# Designing a nanobody against a bacterial aldolase

The target was an aldolase from Gammaproteobacteria, possibly a single domain of it: MLFHLALYRNNPRCKAVVHLHSTWSTALSCLQGLDSSNVIRPFTPYVVMRMGNVPLVPYYRPGDKRIAQDLAELAADNQAFLLANHGPVVCGESLQEAANNMEELEETAKLIFILR

The starting nanobody, numbered sequentially along the chain: QVQLQESGGGLVQAGGSLRLSCTTSGFTSDDALVSWFRQAPGEEREFVGEIVTDDDDTRYADSVKGRFTISRDNAKNTFYLQMNSLKTEDTAVYYCARLDDDGPVYVRGRYLGPWGQGTQVTVSS

Structure prediction before any mutation:
């Protein structure tokens, strides 16, 4: 199952899915020691209030069925996800909302690196 | 890069049948979403139907349900749209689209491009 469909089928607010290999978010996904329940929680509390938590999801290789299974379990409670060593996935109620959330996640990831 | 080639269009009388093909070039994983869309002159492009390759689950627009069938070959490189009981309202340019497992964007019932040239289907009365 495509991980895009796992999100669509399991989150009724998810009408659009954006996945990118954006620079700062991808770099964040490669760090060790992240809080797997929320990769951005300790550094940007007001952004967490806007976007919610961003869980870290294992990403063994493209096409691995476990990626979609993990996302299906997380989909109901989350709008953004960071695939470990790969990149971000973001939902929105529209394409514009998903794109805006992706941009916000990328800027948040950049700030995490700058503020360390 | 991934390319899409639609073929099999033509002129057909109402009540007739036609089979369209969509060939994707390049490699993909076993998992894909393949969708068919159509666009009549002066109209927006509309969803026709889709197939998910991992379980062959299909979904169709109400306007074609029961008349159109989507299938694929064993190599998962060619997808077919079988159109039966054709009506003049089915006259349109038909497009296919493919989303692979690492694809950048999914919008339910909508594919944003890039689009191919499509294949013209003309149904005469």
């Amino acid at each position: 199952m495509l991980f895009h469909l796992a999100l669509y089928r399991n989150n009724p607010r998810c009408k659009a899915v954006v996945h990118l290999h954006s620079t700062w978010s991808t770099a964040l996904s490669c760090l060790q020691g992240l809080d797997s329940s929320n990769v951005i929680r300790p550094f940007t509390p007001y952004v967490v209030m806007r976007m919610g938590n961003v869980p870290l999801v294992p990403y063994y290789r493209p096409g691995d069925k476990r990626i979609a299974q993990d996302l299906a379990e997380l989909a109901a409670d989350n709008q953004a996800f960071l695939l470990a060593n790969h990149g971000p996935v973001v939902c929105g109620e529209s394409l514009q909302e998903a794109a805006n959330n992706m941009e916000e996640l990328e800027e948040t990831a950049k700030l995490i690196f700058i503020l360390r | 890069q991934v390319q899409l080639q639609e073929s099999g269009g033509g002129l057909v009388q109402a009540g007739g049948s036609l089979r369209l093909s969509c060939t994707t070039s390049g490699f993909t994983s076993d998992d894909a979403l393949v969708s068919w869309f159509r666009q009549a002159p002066g109209e927006e492009r509309e969803f026709v139907g889709e197939i998910v390759t991992d379980d062959d689950d299909t979904r169709y627009a109400d306007s074609v349900k029961g008349r159109f069938t989507i299938s694929r070959d064993n190599a998962k490189n060619t997808f077919y749209l079988q159109m039966n009981s054709l009506k003049t309202e089915d006259t349109a340019v038909y497009y296919c689209a493919r989303l692979d497992d690492d694809g950048p964007v999914y919008v339910r019932g909508r594919y944003l491009g890039p689009w191919g040239q499509g294949t013209q289907v003309t149904v005469s009365s």

All structures here were predicted, and every verdict on binding came from computed interfaces, not measurements.

Step 1. The first changes to the nanobody were Leu33→Met + Gly103→Ser, in its CDR1 and CDR3 loops. Neither old residue had assignable contacts, because the starting design could not be placed reliably on the target. The variant was predicted to bind better and became the template for further changes. Met33 rested against target Leu5, and the backbone of Ser103 hydrogen-bonded to target His4. Replacing a flexible glycine may have steadied the loop, though either change could have produced the gain.

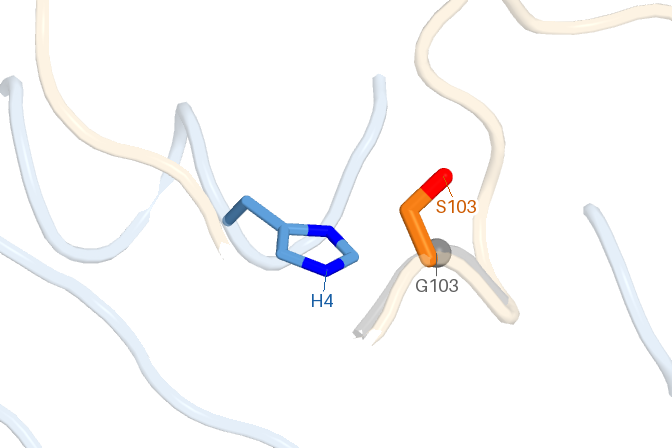
Gly103→Ser beside target His4, with the old side chain in gray, the new one in orange and the target in blue. Dashes in these pictures mark polar contacts in a single prediction; the text goes by what most predictions agree on, which may be fewer bonds.

Step 2. Asp100→Ser + Ser103→Asn + Arg108→Leu altered three CDR3 positions. Asp100 had grazed target Leu2 and His4, Ser103 had bonded to His4, and Arg108 had lain against target Tyr8 and hydrogen-bonded to it. The combination was predicted to diminish binding and was dropped. With no dependable binding position to inspect, the loss could not be traced to any one change.

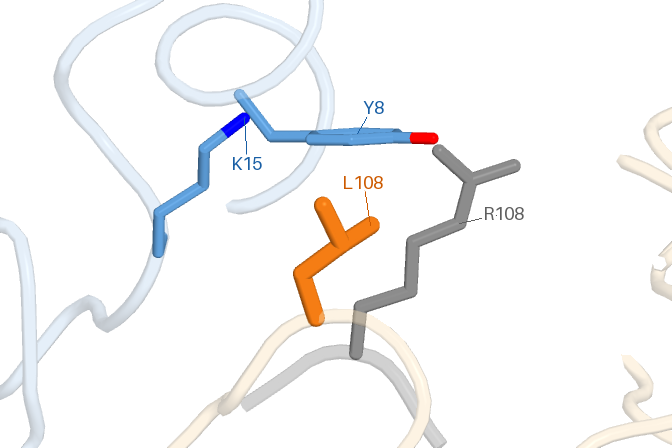
Arg108→Leu with target Tyr8 and Lys15.

Step 3. Leu99→Trp + Val107→Phe enlarged two hydrophobic CDR3 side chains. Leu99 had touched target Leu2, while Val107 had sat against target Ala16 and Leu95. This variant was predicted to bind far worse, so the template stayed. The nanobody no longer had a clear placement, perhaps because one or both rings were too bulky for their sites.

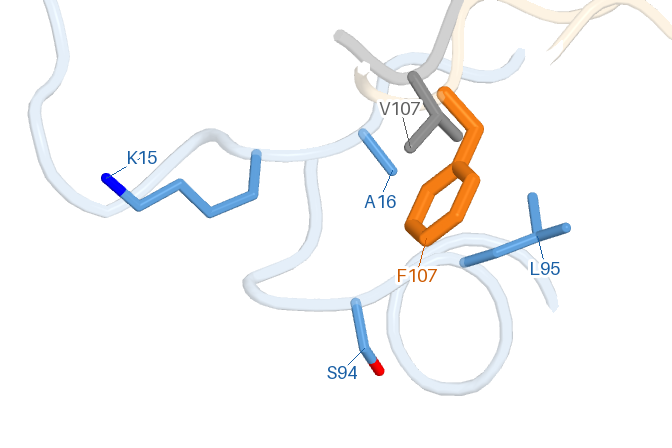
Val107→Phe among target Lys15, Ala16, Ser94 and Leu95.

Step 4. Ser103→Arg + Arg108→Asp put a positive charge where serine had met target His4 and a negative one where arginine had met target Tyr8. The pair was predicted to destabilize the complex severely and was discarded. No reliable arrangement emerged. Crowding at position 103 and poorer packing at 108 were both plausible causes.

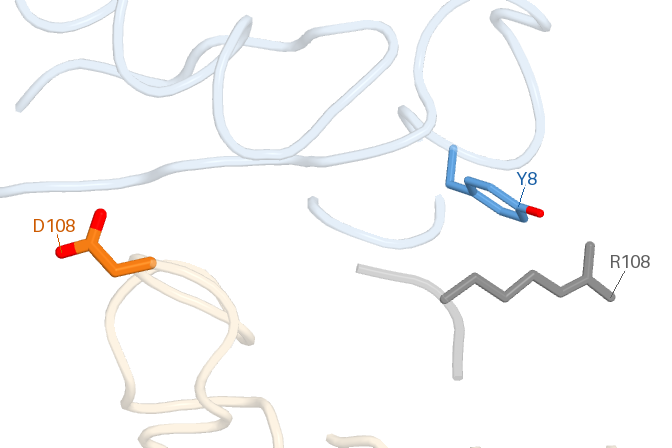
Arg108→Asp near target Tyr8, with the variant laid onto the template's pose.

Step 5. Pro104→Tyr replaced a CDR3 residue whose backbone had hydrogen-bonded to the backbone of target His19. The result was predicted to bind much more weakly, and proline stayed. The variant could not be positioned with confidence, possibly because a large ring did not fit where the two backbones approached each other.

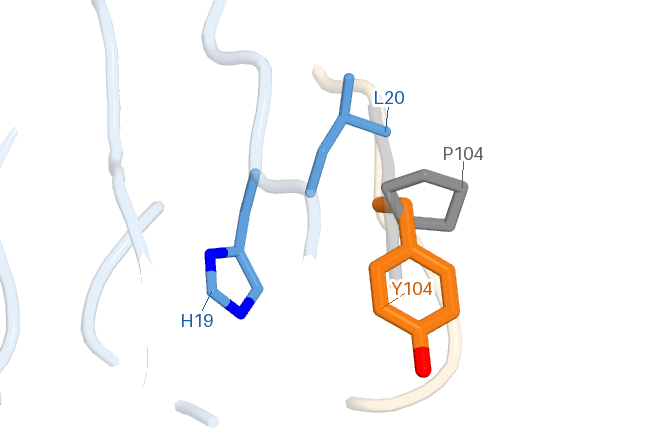
Pro104→Tyr next to target His19 and Leu20.

Step 6. Arg110→Met removed the charge from a CDR3 residue with no lasting target contact. Predicted binding was essentially unchanged, and the template kept its arginine. Methionine only brushed target Leu95, suggesting that this position lay too near the edge of the interface to contribute much.

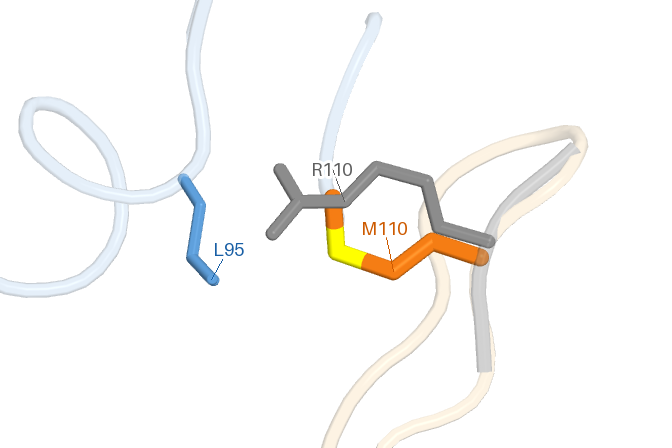
Arg110→Met near target Leu95.

Step 7. Ser29→Thr + Asp54→Leu changed CDR1 and CDR2 together. Ser29 had lacked a consistent partner, whereas Asp54 had leaned on target Met1. The changes were predicted to diminish binding sharply, and neither was kept. No trustworthy placement remained. Asp54 was the likelier source of the loss, since it had touched the target, but this step did not separate the two.

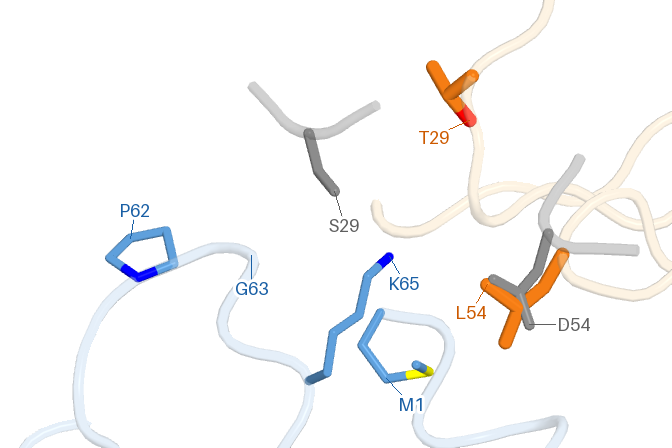
Ser29→Thr + Asp54→Leu with target Met1, Pro62, Gly63 and Lys65.

Step 8. Ser103→Asp added a negative charge to the residue whose backbone had bonded to target His4. The nanobody was predicted to bind worse, so serine remained. The variant had no well-defined position on the target, hinting that the side chain mattered even though the bond came from the backbone.

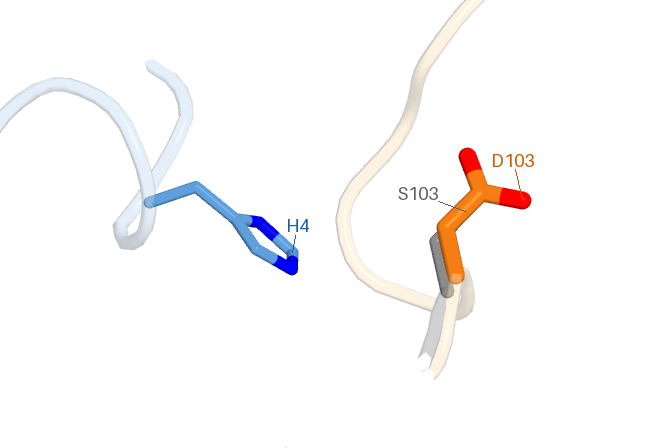
Ser103→Asp beside target His4.

Step 9. Arg108→Pro exchanged the long side chain that had packed against and hydrogen-bonded to target Tyr8 for a compact ring. It was predicted to stabilize the complex and entered the template. Proline still lay against Tyr8 without the hydrogen bond, while binder Asp31 lost its contact with target Leu2. The contacts alone did not explain the gain, but proline may have stiffened CDR3 in a suitable shape.

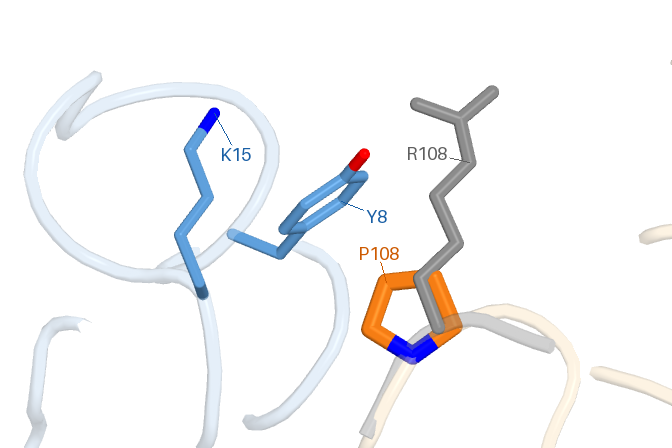
Arg108→Pro with target Tyr8 and Lys15.

Step 10. Ser29→Tyr + Pro104→Glu + Leu112→Ile spanned CDR1 and CDR3. In this template, Ser29 had skimmed target Gly63, Pro104 had made its backbone bond with target His19, and Leu112 had just reached target Leu95. The variant was predicted to bind more tightly and became the new template. Tyr29 settled on target Pro62 and Gly63, Glu104 kept the backbone bond and added contact with target Leu20, and Ile112 remained marginal. Elsewhere, binder Asp31 gained contact with target Met1 and Leu2, while binder Val105 left Leu95. Broader packing probably helped, though no single change could be credited.

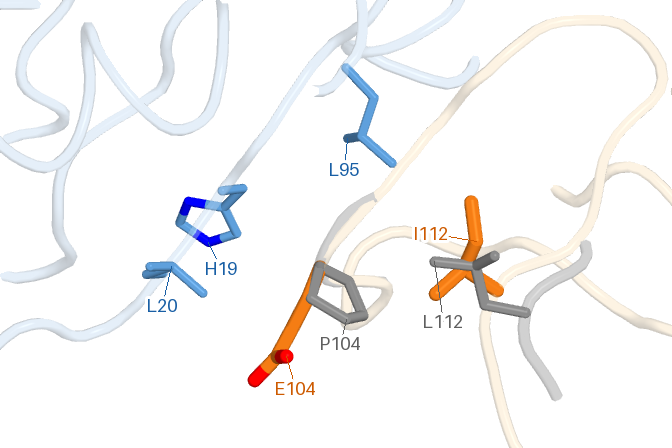
Pro104→Glu + Leu112→Ile with target His19, Leu20 and Leu95.

Step 11. Ser103→Asp was applied to the updated template, where serine still made its backbone bond to target His4. The change was again predicted to diminish binding and was set aside. This time the bond visibly survived, and binder Asp55 gained a salt bridge with target Arg9, but binder Leu99 lost contact with His4. The larger, charged side chain may have disturbed the fit around that histidine.

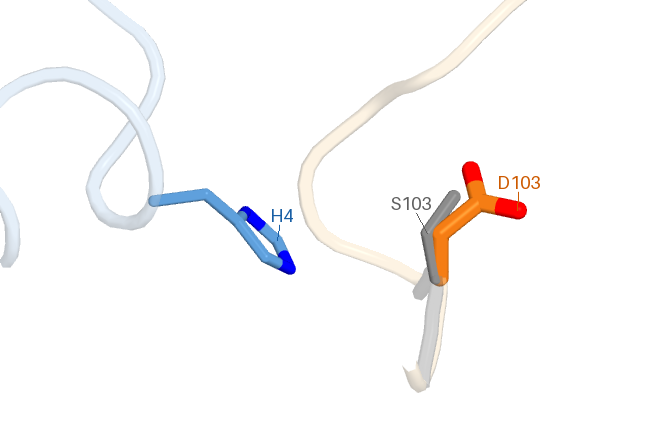
Ser103→Asp and target His4.

Step 12. Val107→Tyr placed an aromatic ring where valine had nestled against target Ala16 and Leu95. It was predicted to destabilize the complex, so valine was retained. Tyrosine touched target Lys15 and Ala16 but not Leu95. Binder Asp31 and Leu99 both lost contact with target Leu2, and Leu99 also left target His4. Consistent with step 3, a large ring here seemed to push the loops out of position.

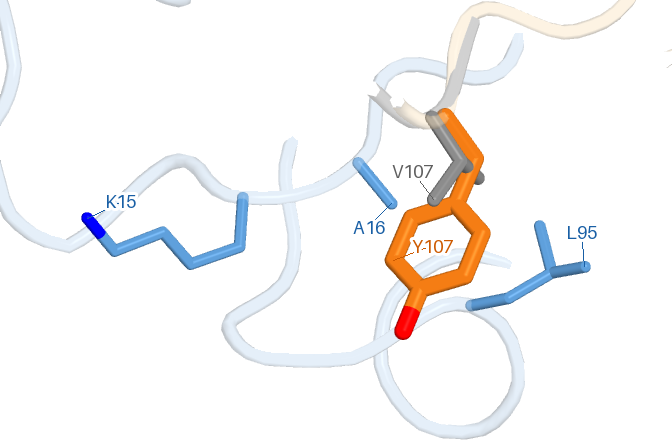
Val107→Tyr among target Lys15, Ala16 and Leu95.

Step 13. Asp31→Leu + Tyr106→Asn changed CDR1 and CDR3. Asp31 had touched target Met1 and Leu2, hydrogen-bonded to the Met1 backbone and formed a salt bridge with target Lys65. Tyr106 had packed against target His4, Leu5, Tyr8 and Val17, also bonding backbone to backbone with Val17. The variant was predicted to bind far more weakly and was not carried forward. It had no convincing placement. Leucine could not form a salt bridge and asparagine offered much less packing surface, so either loss could have been responsible.

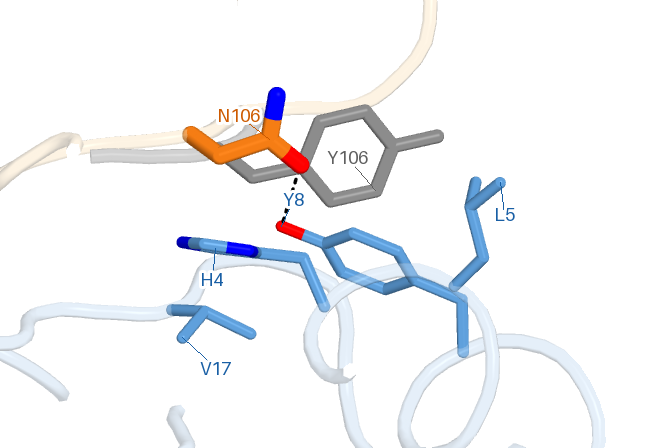
Tyr106→Asn with target His4, Leu5, Tyr8 and Val17.

Step 14. Tyr29→Phe + Leu99→Ile + Glu104→Val altered three contact points. On the target, Tyr29 had met Pro62 and Gly63, Leu99 had met Leu2 and His4, and Glu104 had met His19 and Leu20. Together the changes were predicted to destabilize the complex greatly, and the template stood. Phe29 had no persistent contact and Ile99 only grazed Leu2, whereas Val104 kept both the backbone bond and the packing. Binder Val105 regained target Leu95, and binder Asp31 lost Leu2. This pointed toward positions 29 and 99, although neither was tested alone.

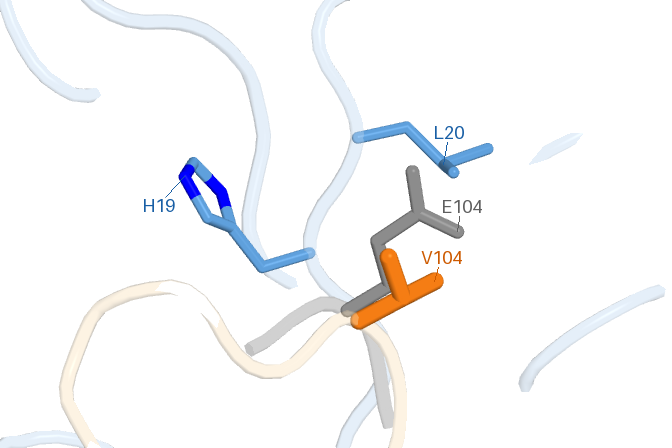
Glu104→Val next to target His19 and Leu20.

Step 15. Asp54→Leu, on its own, replaced the CDR2 aspartate that had rested on target Met1 and hydrogen-bonded to its backbone. The variant was predicted to bind worse, and aspartate stayed. Leucine kept the packing but could not make the hydrogen bond. Binder Asp31 gained a bond to the backbone of target Leu2 but lost its salt bridge with target Lys65, and binder Val105 picked up target Leu95. A polar side chain at position 54 probably helped hold this end of the interface in place.

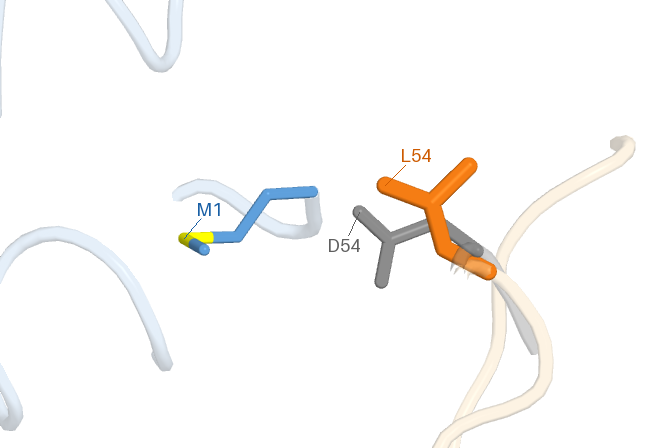
Asp54→Leu beside target Met1.

The best design was the template from step 10, carrying Ser29→Tyr + Leu33→Met + Gly103→Ser + Pro104→Glu + Arg108→Pro + Leu112→Ile. It was predicted to bind far better than the starting nanobody, with moderate confidence in the modelled interface.

Its sequence was: QVQLQESGGGLVQAGGSLRLSCTTSGFTYDDAMVSWFRQAPGEEREFVGEIVTDDDDTRYADSVKGRFTISRDNAKNTFYLQMNSLKTEDTAVYYCARLDDDSEVYVPGRYIGPWGQGTQVTVSS

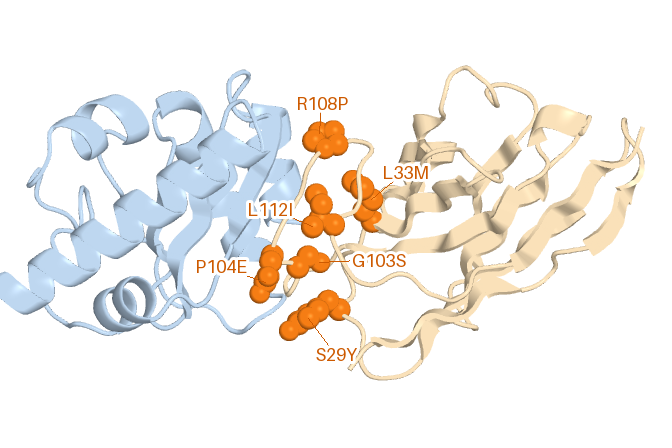
The whole final complex, with the target in pale blue, the binder in pale orange and the side chains that differ from the start as orange spheres.

Against this target, the predictions favored a CDR3 that bonded backbone to backbone with a target strand, through binder Glu104 to His19 and binder Tyr106 to Val17. Tyr106 also covered target His4, Leu5 and Tyr8. Around it, they favored moderately sized hydrophobic residues on the binder: Leu99 against Leu2 and His4, Val107 against Ala16 and Leu95, and rigid Pro108 against Tyr8. Small, neutral serine fared best at position 103.

In the other loops, the favored design met target Met1 with two acidic residues, Asp31 and Asp54. Binder Asp31 and Asp57 formed salt bridges with target Lys65 and Arg9, respectively. Binder Tyr29 lay on target Pro62 and Gly63, and binder Val52 on target Leu5.

The predictions argued most directly against tyrosine at binder positions 104 or 107, aspartate at 103 and leucine at 54. Replacing Asp31 and Tyr106 together was also costly, as was a set of changes that included the seemingly mild Tyr29→Phe and Leu99→Ile.